Designing a nanobody against a bacterial ferritin-like domain-containing protein

Target sequence: MPESKTLHELFVDELKDAYDAEKQLVKALRKMSSSATHPDLSDAFATHLEETNGQVAILEEVFEILDMRPRGKHCPGIAGIIEEGNEAMEEIEKSPVLDAALCGGGKRAEHYEIAAYTTLVAMANQLGLSDASERLQAILDQEIATDAKLDVLAEALLPLAAAEGGEEEGEDDEEEQEDEEEAAPAPKKSAAKKATAKKSSKR

Starting nanobody, numbered sequentially rather than by an antibody scheme: QVQLVESGGGLVQPRGSLRLSCAASGFTDPPFMMSWYRQAPGKEREMVSTILIRIDHTNYSDSVKGRFTISRDNAKNTVYLHMNSLKPEDTAVYYCNAYSRSGNPWGQGTQVTVSS

The two are predicted to dock like this:
Amino acid sequence: MPESKTLHELFVDELKDAYDAEKQLVKALRKMSSSATHPDLSDAFATHLEETNGQVAILEEVFEILDMRPRGKHCPGIAGIIEEGNEAMEEIEKSPVLDAALCGGGKRAEHYEIAAYTTLVAMANQLGLSDASERLQAILDQEIATDAKLDVLAEALLPLAAAEGGEEEGEDDEEEQEDEEEAAPAPKKSAAKKATAKKSSKR
Amino acid sequence: QVQLVESGGGLVQPRGSLRLSCAASGFTDPPFMMSWYRQAPGKEREMVSTILIRIDHTNYSDSVKGRFTISRDNAKNTVYLHMNSLKPEDTAVYYCNAYSRSGNPWGQGTQVTVSS
Repeated sequence: MPESKTLHELFVDELKDAYDAEKQLVKALRKMSSSATHPDLSDAFATHLEETNGQVAILEEVFEILDMRPRGKHCPGIAGIIEEGNEAMEEIEKSPVLDAALCGGGKRAEHYEIAAYTTLVAMANQLGLSDASERLQAILDQEIATDAKLDVLAEALLPLAAAEGGEEEGEDDEEEQEDEEEAAPAPKKSAAKKATAKKSSKR
Repeated sequence: QVQLVESGGGLVQPRGSLRLSCAASGFTDPPFMMSWYRQAPGKEREMVSTILIRIDHTNYSDSVKGRFTISRDNAKNTVYLHMNSLKPEDTAVYYCNAYSRSGNPWGQGTQVTVSS
């Protein structure tokens, strides 16, 4: 049965959701870091794991500002994103192709968090909670930074992923022809993750 | 041109101390996060410490907690890494990295060597 809520109550509920999401992500980032084969991707996940542990501590400071105990509320959104990442790690063996999938899954998680923290900052500002807003903004800045790092990584990872698949096919030489869509073709726009990789990043 | 310039590396005895500096310039917007990484010979580059500029929130890798401290000077766009109780395992090239709306540059690195 729907209940009447104030903006402050919504803010607290969303804060609890973000807290749970960060705790879920700590576990996921450890697994993603160990599953990644490209050293820069593995390092990016390990670095963000430590940053995410720091974000949990920052959120606990926000709860303290509100004179509340830190408590999470299960976050189904991030759980679904993490489940998709787990499926990729189960279905794809360690390889540049798995790296591309993990990088894309990381991007999805970051955009989820960017949207969540953008909203939390806006609510904190409307409620006049400037100390909380500053802390939430610091978390948001960090997620934006990670998202940018993943863009740079994707530019390096996708050509490696594309080369591995093409290399193995070429050895068999029984080419079913028309599929020879010019190596590096314009990717099917809707299939984001398998977009053509451009390892050559000449800048 | 956005640039990060590290300095302060050198040779130091075990249990000694050293302070690294990273001076940032050329940013149209100030960095919101700055980090120290290190790379020892034959190893992957690893994070050492990070600071979120807005609130001075710091993180450290487990291998340096309690021994290293990251700090910054607001007036100079400079971040420091204060390294105490140095061990031979801390020998590495130390790199500064920053995140801002105008770029995510890396510095060229400064060598730290800890040996008896």

All structures and binding outcomes here are computer predictions, not laboratory measurements.

1. The substitution L52F, in the binder's CDR2, is computed to be about neutral. L52 rests against A138 and Q142 of the target, whereas the larger phenylalanine lies between A138 and I58. The binder shifts: its F32 reaches target Q142, and its H57 touches target A57 and hydrogen-bonds to E61. Meanwhile, binder E44, M47 and R54 lose their contacts with target P39, T47 and E134, respectively. These changes appear to cancel, and the starting design is kept.

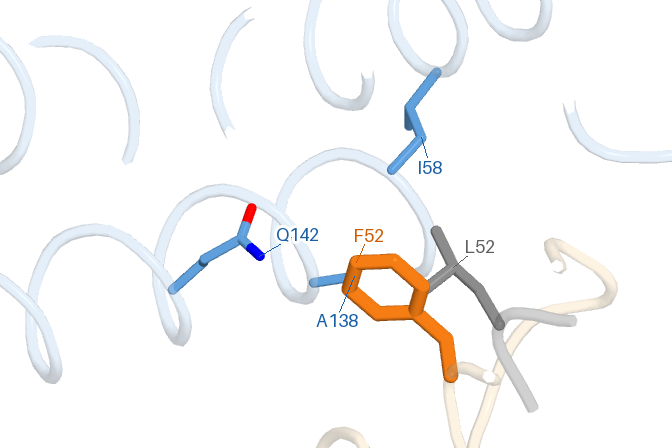
L52F beside target I58, A138 and Q142, with the old side chain in gray, the new one in orange and target residues in blue. Throughout, dashed lines are the polar contacts of just the one model drawn; a bond that most other predictions lack is treated as absent in the text.

2. M33Y, in CDR1, leaves predicted binding essentially unchanged. The methionine lies against target Q142; the tyrosine instead meets A145 and hydrogen-bonds to K149. Binder L52 also loses touch with Q142, so the new hydrogen bond may only compensate for lost packing. The starting design remains the best design so far.

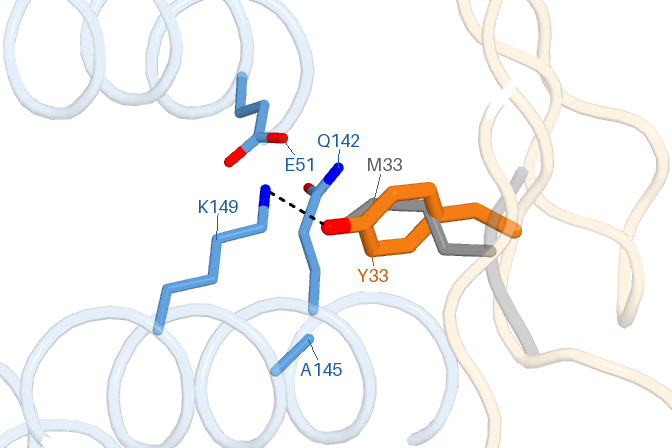
M33Y with target E51, Q142, A145 and K149.

3. H57Y in CDR2, together with Y99A in CDR3, gives a predicted gain. Binder H57 hydrogen-bonds to the backbone of target G54 and touches I58. Tyrosine gives up that bond but lies against both residues, and since glycine has no side chain, it leaves room for a broad ring to approach the helix. Binder Y99 contacts target A145 and K149, while alanine only grazes A145. Better packing at 57 or less crowding at 99 could be responsible, but the effects cannot be separated. Both substitutions are carried forward.

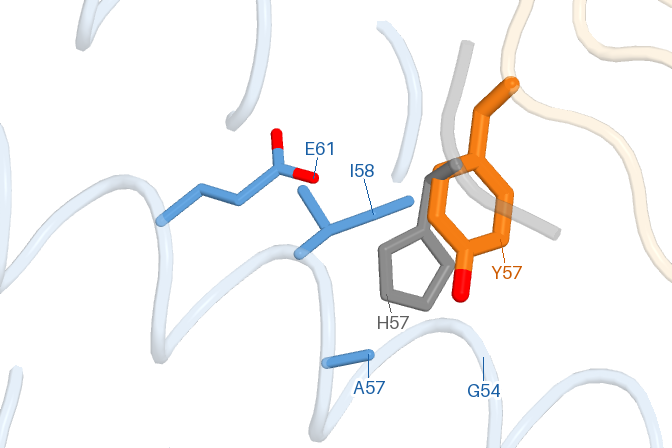
H57Y with target G54, A57, I58 and E61.

4. Combining L52F and Y57K, both in CDR2, produces a large predicted loss. In the best design so far, L52 touches target Q142 and Y57 covers G54 and I58. The model cannot place the variant reliably, so its new contacts are unknown. A flexible, charged lysine is plausibly a poor replacement for a ring on this nonpolar patch, but this pair alone cannot show which substitution does the harm. Neither is kept.

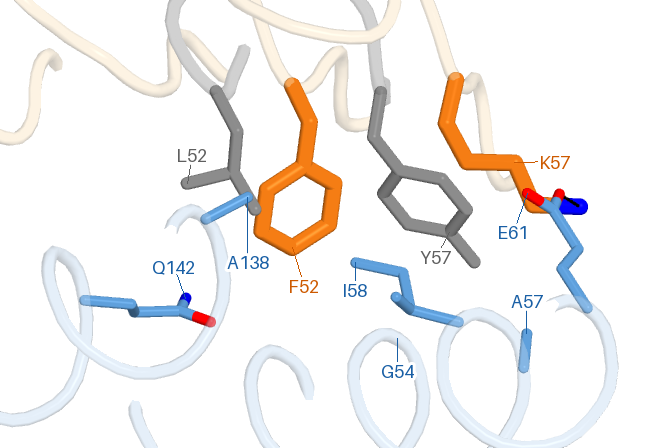
L52F and Y57K with target G54, I58, E61, A138 and Q142.

5. L52F alone, now in the design containing Y57 and A99, is computed to be strongly unfavorable. Leucine's contact with target Q142 gives way to no dependable binding arrangement, and the substitution is dropped. The same change is neutral in variant 1, so its effect depends on the rest of the binder, though the contacts do not reveal how. It also means that the loss in variant 4 need not come from the lysine.

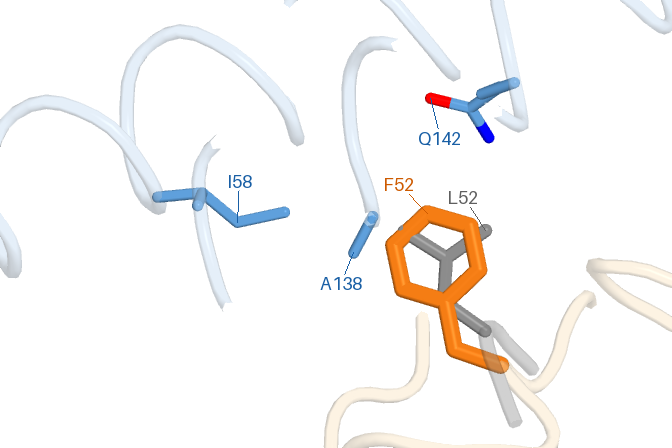
L52F overlaid on the earlier design's pose, with target I58, A138 and Q142.

6. The CDR1 pair F32L and M33Y underperforms by a wide margin in silico. Binder F32 lies against target D141 and A145, and M33 against Q142, all on one helix. Shrinking one side chain while enlarging its neighbor may upset the loop's fit there, but the predicted complex is too uncertain to confirm this. The pair is discarded.

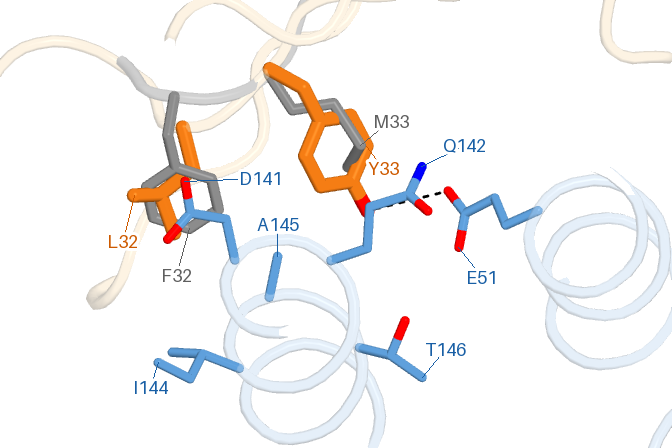
F32L and M33Y with target E51, D141, Q142, I144 and A145.

7. With M33Y and the CDR3 substitution R101Y, the nanobody is much less likely to bind, by the model. Beforehand, M33 touches target Q142, and R101 only brushes Q137, D141 and I144. No reliable placement emerges for the two tyrosines. Removing a positive charge near the acidic D141 could contribute, as could the bulk at 33. The design from variant 3 stands.

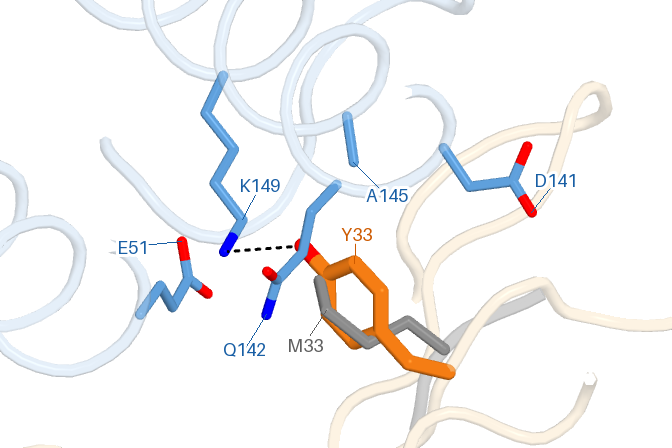
M33Y with target E51, D141, Q142, A145 and K149.

8. F32Y, R54S and S102T, one in each CDR, bring a large predicted loss and leave the binder's position unresolved. Tyrosine adds a hydroxyl to the ring that contacts target D141 and A145, while S102 has no stable contact to lose. Binder R54 lies along target E134 and Q137 and forms a salt bridge with D141, which the short, neutral serine cannot reproduce. That is a plausible cause, though it is not tested alone. None of the three is retained.

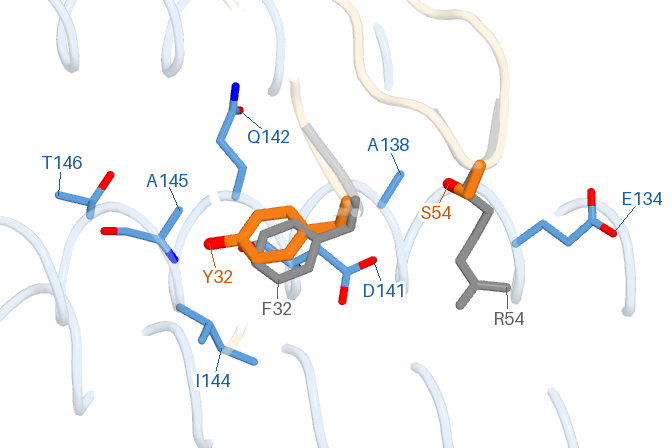
F32Y and R54S overlaid on the earlier design's pose, with target E134, A138, D141 and A145.

9. The combination F32M, Y57F and R101I is computed to be highly unfavorable. Binder M32 keeps the contact with target D141 but loses A145, and I101 lacks even the arginine's light contacts. F57 still covers target G54 and I58 and extends to A57 and E61, although it has no hydroxyl to offer the glutamate. The binder shifts, and its E44 leaves target P39. Broader contact at one position evidently does not ensure a better interface overall, and the variant is set aside.

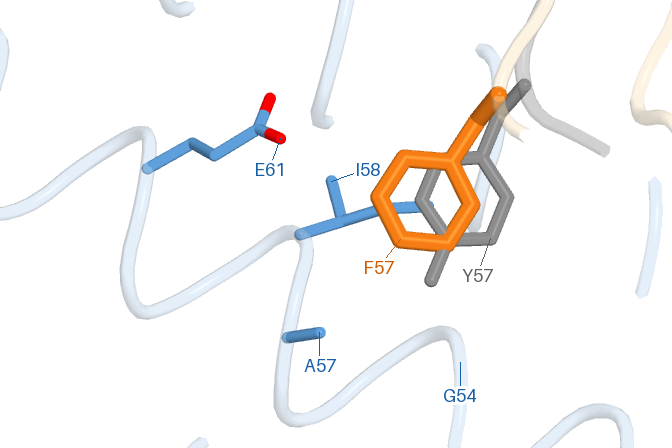
Y57F with target G54, A57, I58 and E61.

10. I55Q in CDR2 with N104M in CDR3 underperforms severely in silico, with no trustworthy model of the complex. Binder I55 sits among target I58, E134, R135 and A138, where a hydrophobic side chain can meet both the nonpolar residues and the carbon stems of the charged ones. Glutamine puts a polar amide there. Methionine, in turn, lacks the amide with which binder N104 can hydrogen-bond to the backbone of target A145. Either mismatch could matter, and both substitutions are dropped.

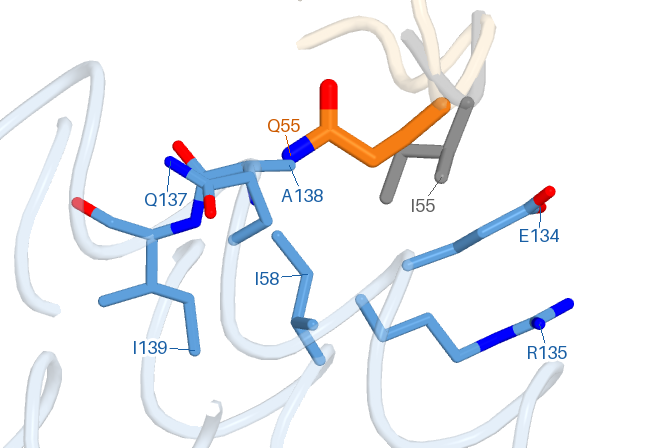
I55Q overlaid on the earlier design's pose, with target I58, E134, R135 and A138.

11. A large predicted loss follows L52V and N59I in CDR2, combined with S102G in CDR3. Valine is shorter than the leucine that reaches target Q142, and isoleucine cannot replace the hydrogen bond from binder N59 to the backbone of target E50. Glycine removes no steady contact but may loosen its loop. Because the model finds no convincing fit, these explanations remain tentative. The best design so far is unchanged.

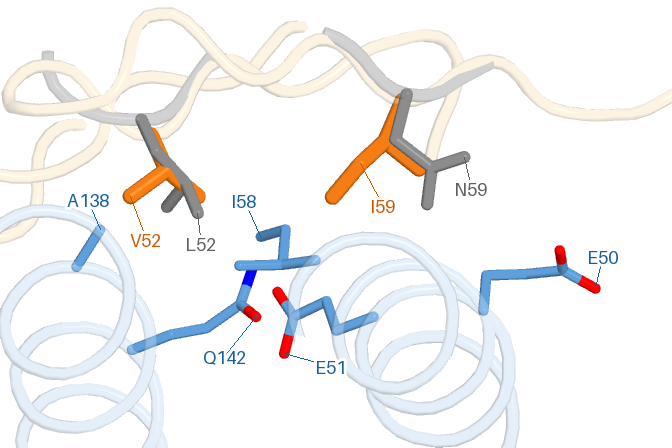
L52V and N59I overlaid on the earlier design's pose, with target E50, E51, I58, A138 and Q142.

12. F32I with L52P makes binding far less likely, by the model. The original side chains contact target D141 and A145, and Q142, respectively; their replacements cannot be located with confidence. Isoleucine branches close to the backbone and may fit differently from a flat ring, while proline could distort the start of CDR2. Neither is carried forward.

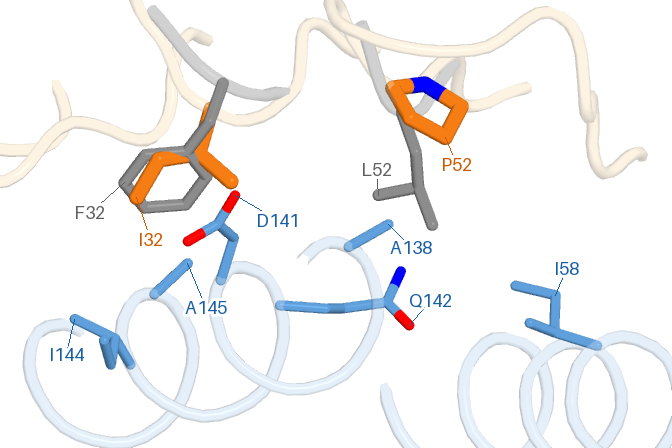
F32I and L52P overlaid on the earlier design's pose, with target A138, D141, Q142 and A145.

13. F32K and N104F together are computed to be very unfavorable. Lysine might seem a natural partner for target D141, but it replaces a ring that packs against that residue and A145. Phenylalanine at 104 also removes the binder's hydrogen bond to the A145 backbone. The resulting complex is too uncertain to show any compensating salt bridge, and the pair is rejected.

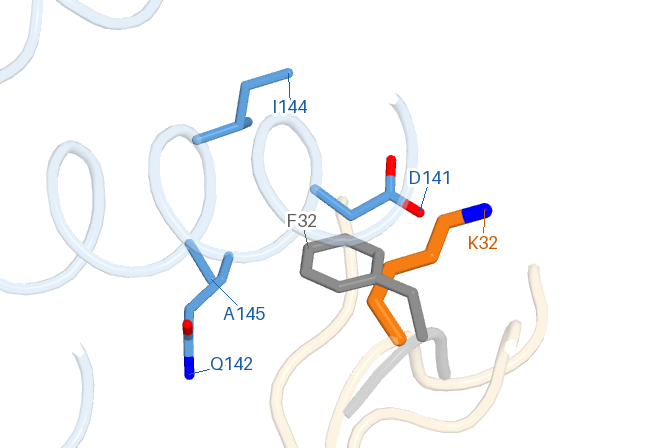
F32K with target D141, Q142, I144 and A145.

14. The triple substitution M33Y, L52F and R101K outperforms the best design so far in silico. Where M33 touches only target Q142, Y33 contacts Q142, A145 and E51 and hydrogen-bonds to E51, linking two helices. F52 keeps leucine's contact with Q142 and adds A138, while K101 only skims A148. The binder shifts so that its F32 reaches target I144, its framework Y37 meets E50, and its framework R45 forms a salt bridge with D43. Binder E44, M47 and R54 lose their packing against target P39, T47 and E134. Neither M33Y nor L52F helps in earlier variants, which suggests that the combination supports a different seating, though no single substitution can be credited. All three are carried forward.

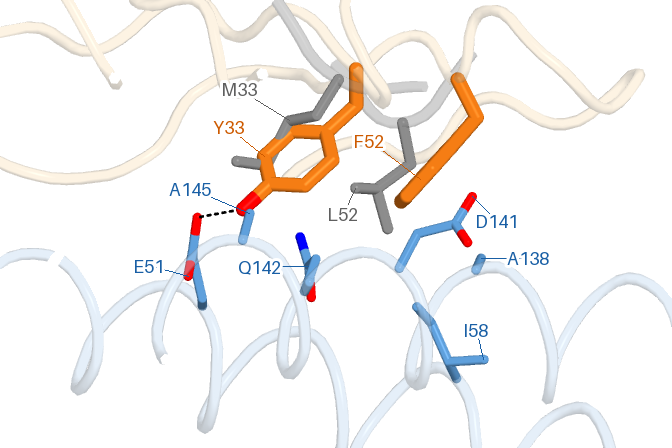
M33Y and L52F with target E51, I58, A138, Q142 and A145.

15. Y33Q with N104P results in a predicted loss. Q33 hydrogen-bonds to target Q142 but gives up the tyrosine's bond to E51 and its broad packing. Binder N104, which by now lies against target K149, becomes a proline without a lasting contact. The binder moves again, bringing its F32, F52 and I55 against target Q142, I58 and R135, respectively. However, the F32 contact with I144 and the framework contacts with E50 and D43 disappear. This fits a role for Y33 in holding the new seating, although proline may share the blame. Variant 14 is kept.

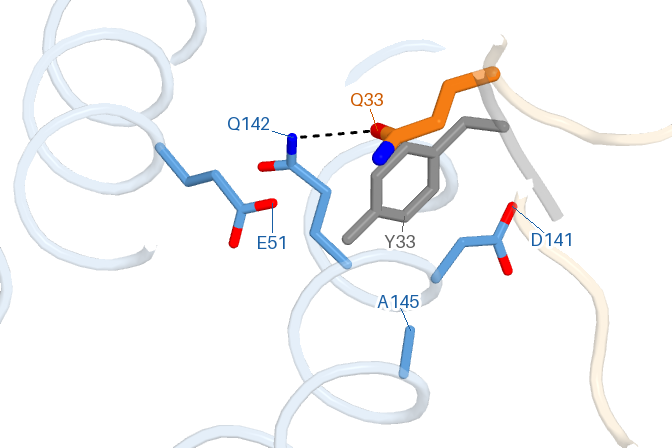
Y33Q with target E51, D141, Q142 and A145.

16. By the model, F32N with the CDR2 substitution D56H is much less likely to bind, and no reliable arrangement is found. Binder F32 covers target D141, I144 and A145, a largely nonpolar patch that a small, polar asparagine would be expected to cover poorly. Binder D56 hydrogen-bonds to target E134 through its backbone, so any effect of histidine on that bond would be indirect. Both substitutions are discarded.

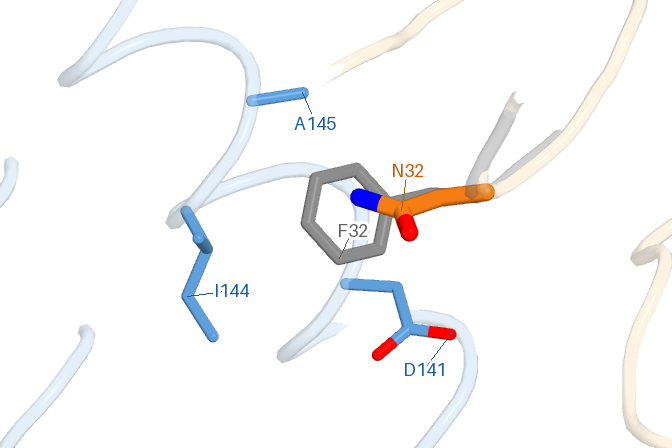
F32N overlaid on the earlier design's pose, with target D141, I144 and A145.

17. F32L on its own is computed to be favorable. Leucine retains the contacts with target D141 and I144 and releases A145. Binder K101 now also rests against I144, while binder I55 and D56 lose their interactions with target E134. A smaller hydrophobic side chain may let CDR1 and CDR3 settle together around I144. Variant 6 also contains L32 and Y33 but lacks F52 and K101, so the surrounding residues appear decisive. F32L is carried forward.

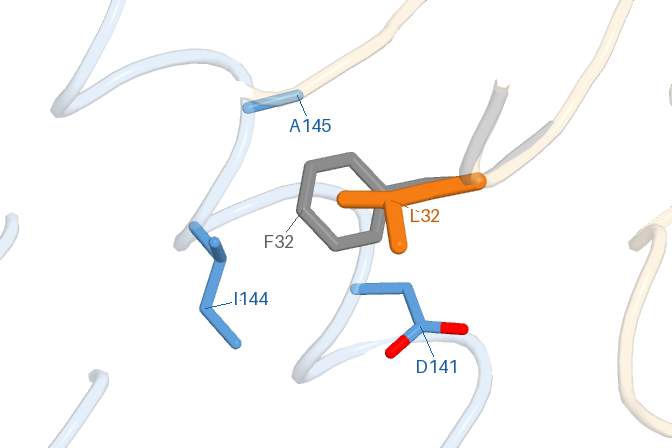
F32L with target D141, I144 and A145, with the old binder overlaid on the new pose.

18. A99K, in CDR3, causes a large predicted loss. The alanine makes only a faint contact with target A145, and the lysine variant cannot be positioned reliably. A long, charged side chain probably fits badly in this space beside the helix. Size may not be the whole reason, since the starting design accommodates tyrosine here in its own seating. Alanine is retained.

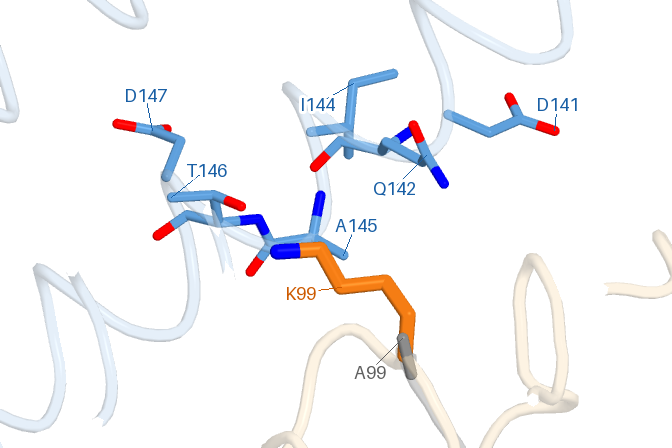
A99K overlaid on the earlier design's pose, with target D141, Q142, I144 and A145.

The best design overall is variant 17, which carries F32L, M33Y, L52F, H57Y, Y99A and R101K. Its interface is modelled with confidence, and it is predicted to bind far better than the starting nanobody.

Final sequence: QVQLVESGGGLVQPRGSLRLSCAASGFTDPPLYMSWYRQAPGKEREMVSTIFIRIDYTNYSDSVKGRFTISRDNAKNTVYLHMNSLKPEDTAVYYCNAASKSGNPWGQGTQVTVSS

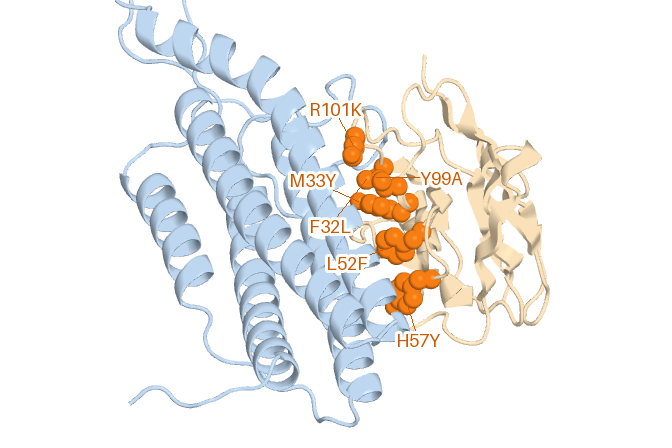
The final complex, with the target in pale blue, the binder in pale orange and side chains that differ from the start as orange spheres.

For this target, the predictions favor hydrophobic and aromatic side chains laid across its helices, supported by well-placed polar bonds. Along the target helix from R135 to K149, they favor binder L32 against D141 and I144, F52 against A138 and Q142, and I55 against Q137 and A138, with K101 beside I144 and N104 beside K149. Tyrosines suit the positions that span helices: binder Y33 contacts target D141, Q142 and A145 while hydrogen-bonding to E51, and Y57 contacts I58, R135 and A138 while hydrogen-bonding to E61. The framework also takes part, with Y37 and the backbone of M47 meeting target E50, and R45 forming a salt bridge with D43 and a hydrogen bond with T47.

The predictions argue against lysine at binder position 99, where alanine serves. Less firmly, because these changes are tested only in combinations, they disfavor polar or charged residues at 32 and 55, loss of the tyrosine at 33 or 57, and nonpolar replacements for N104. Above all, they favor L32, Y33, F52 and K101 as a set, since the same substitution can be neutral, harmful or helpful depending on its neighbors.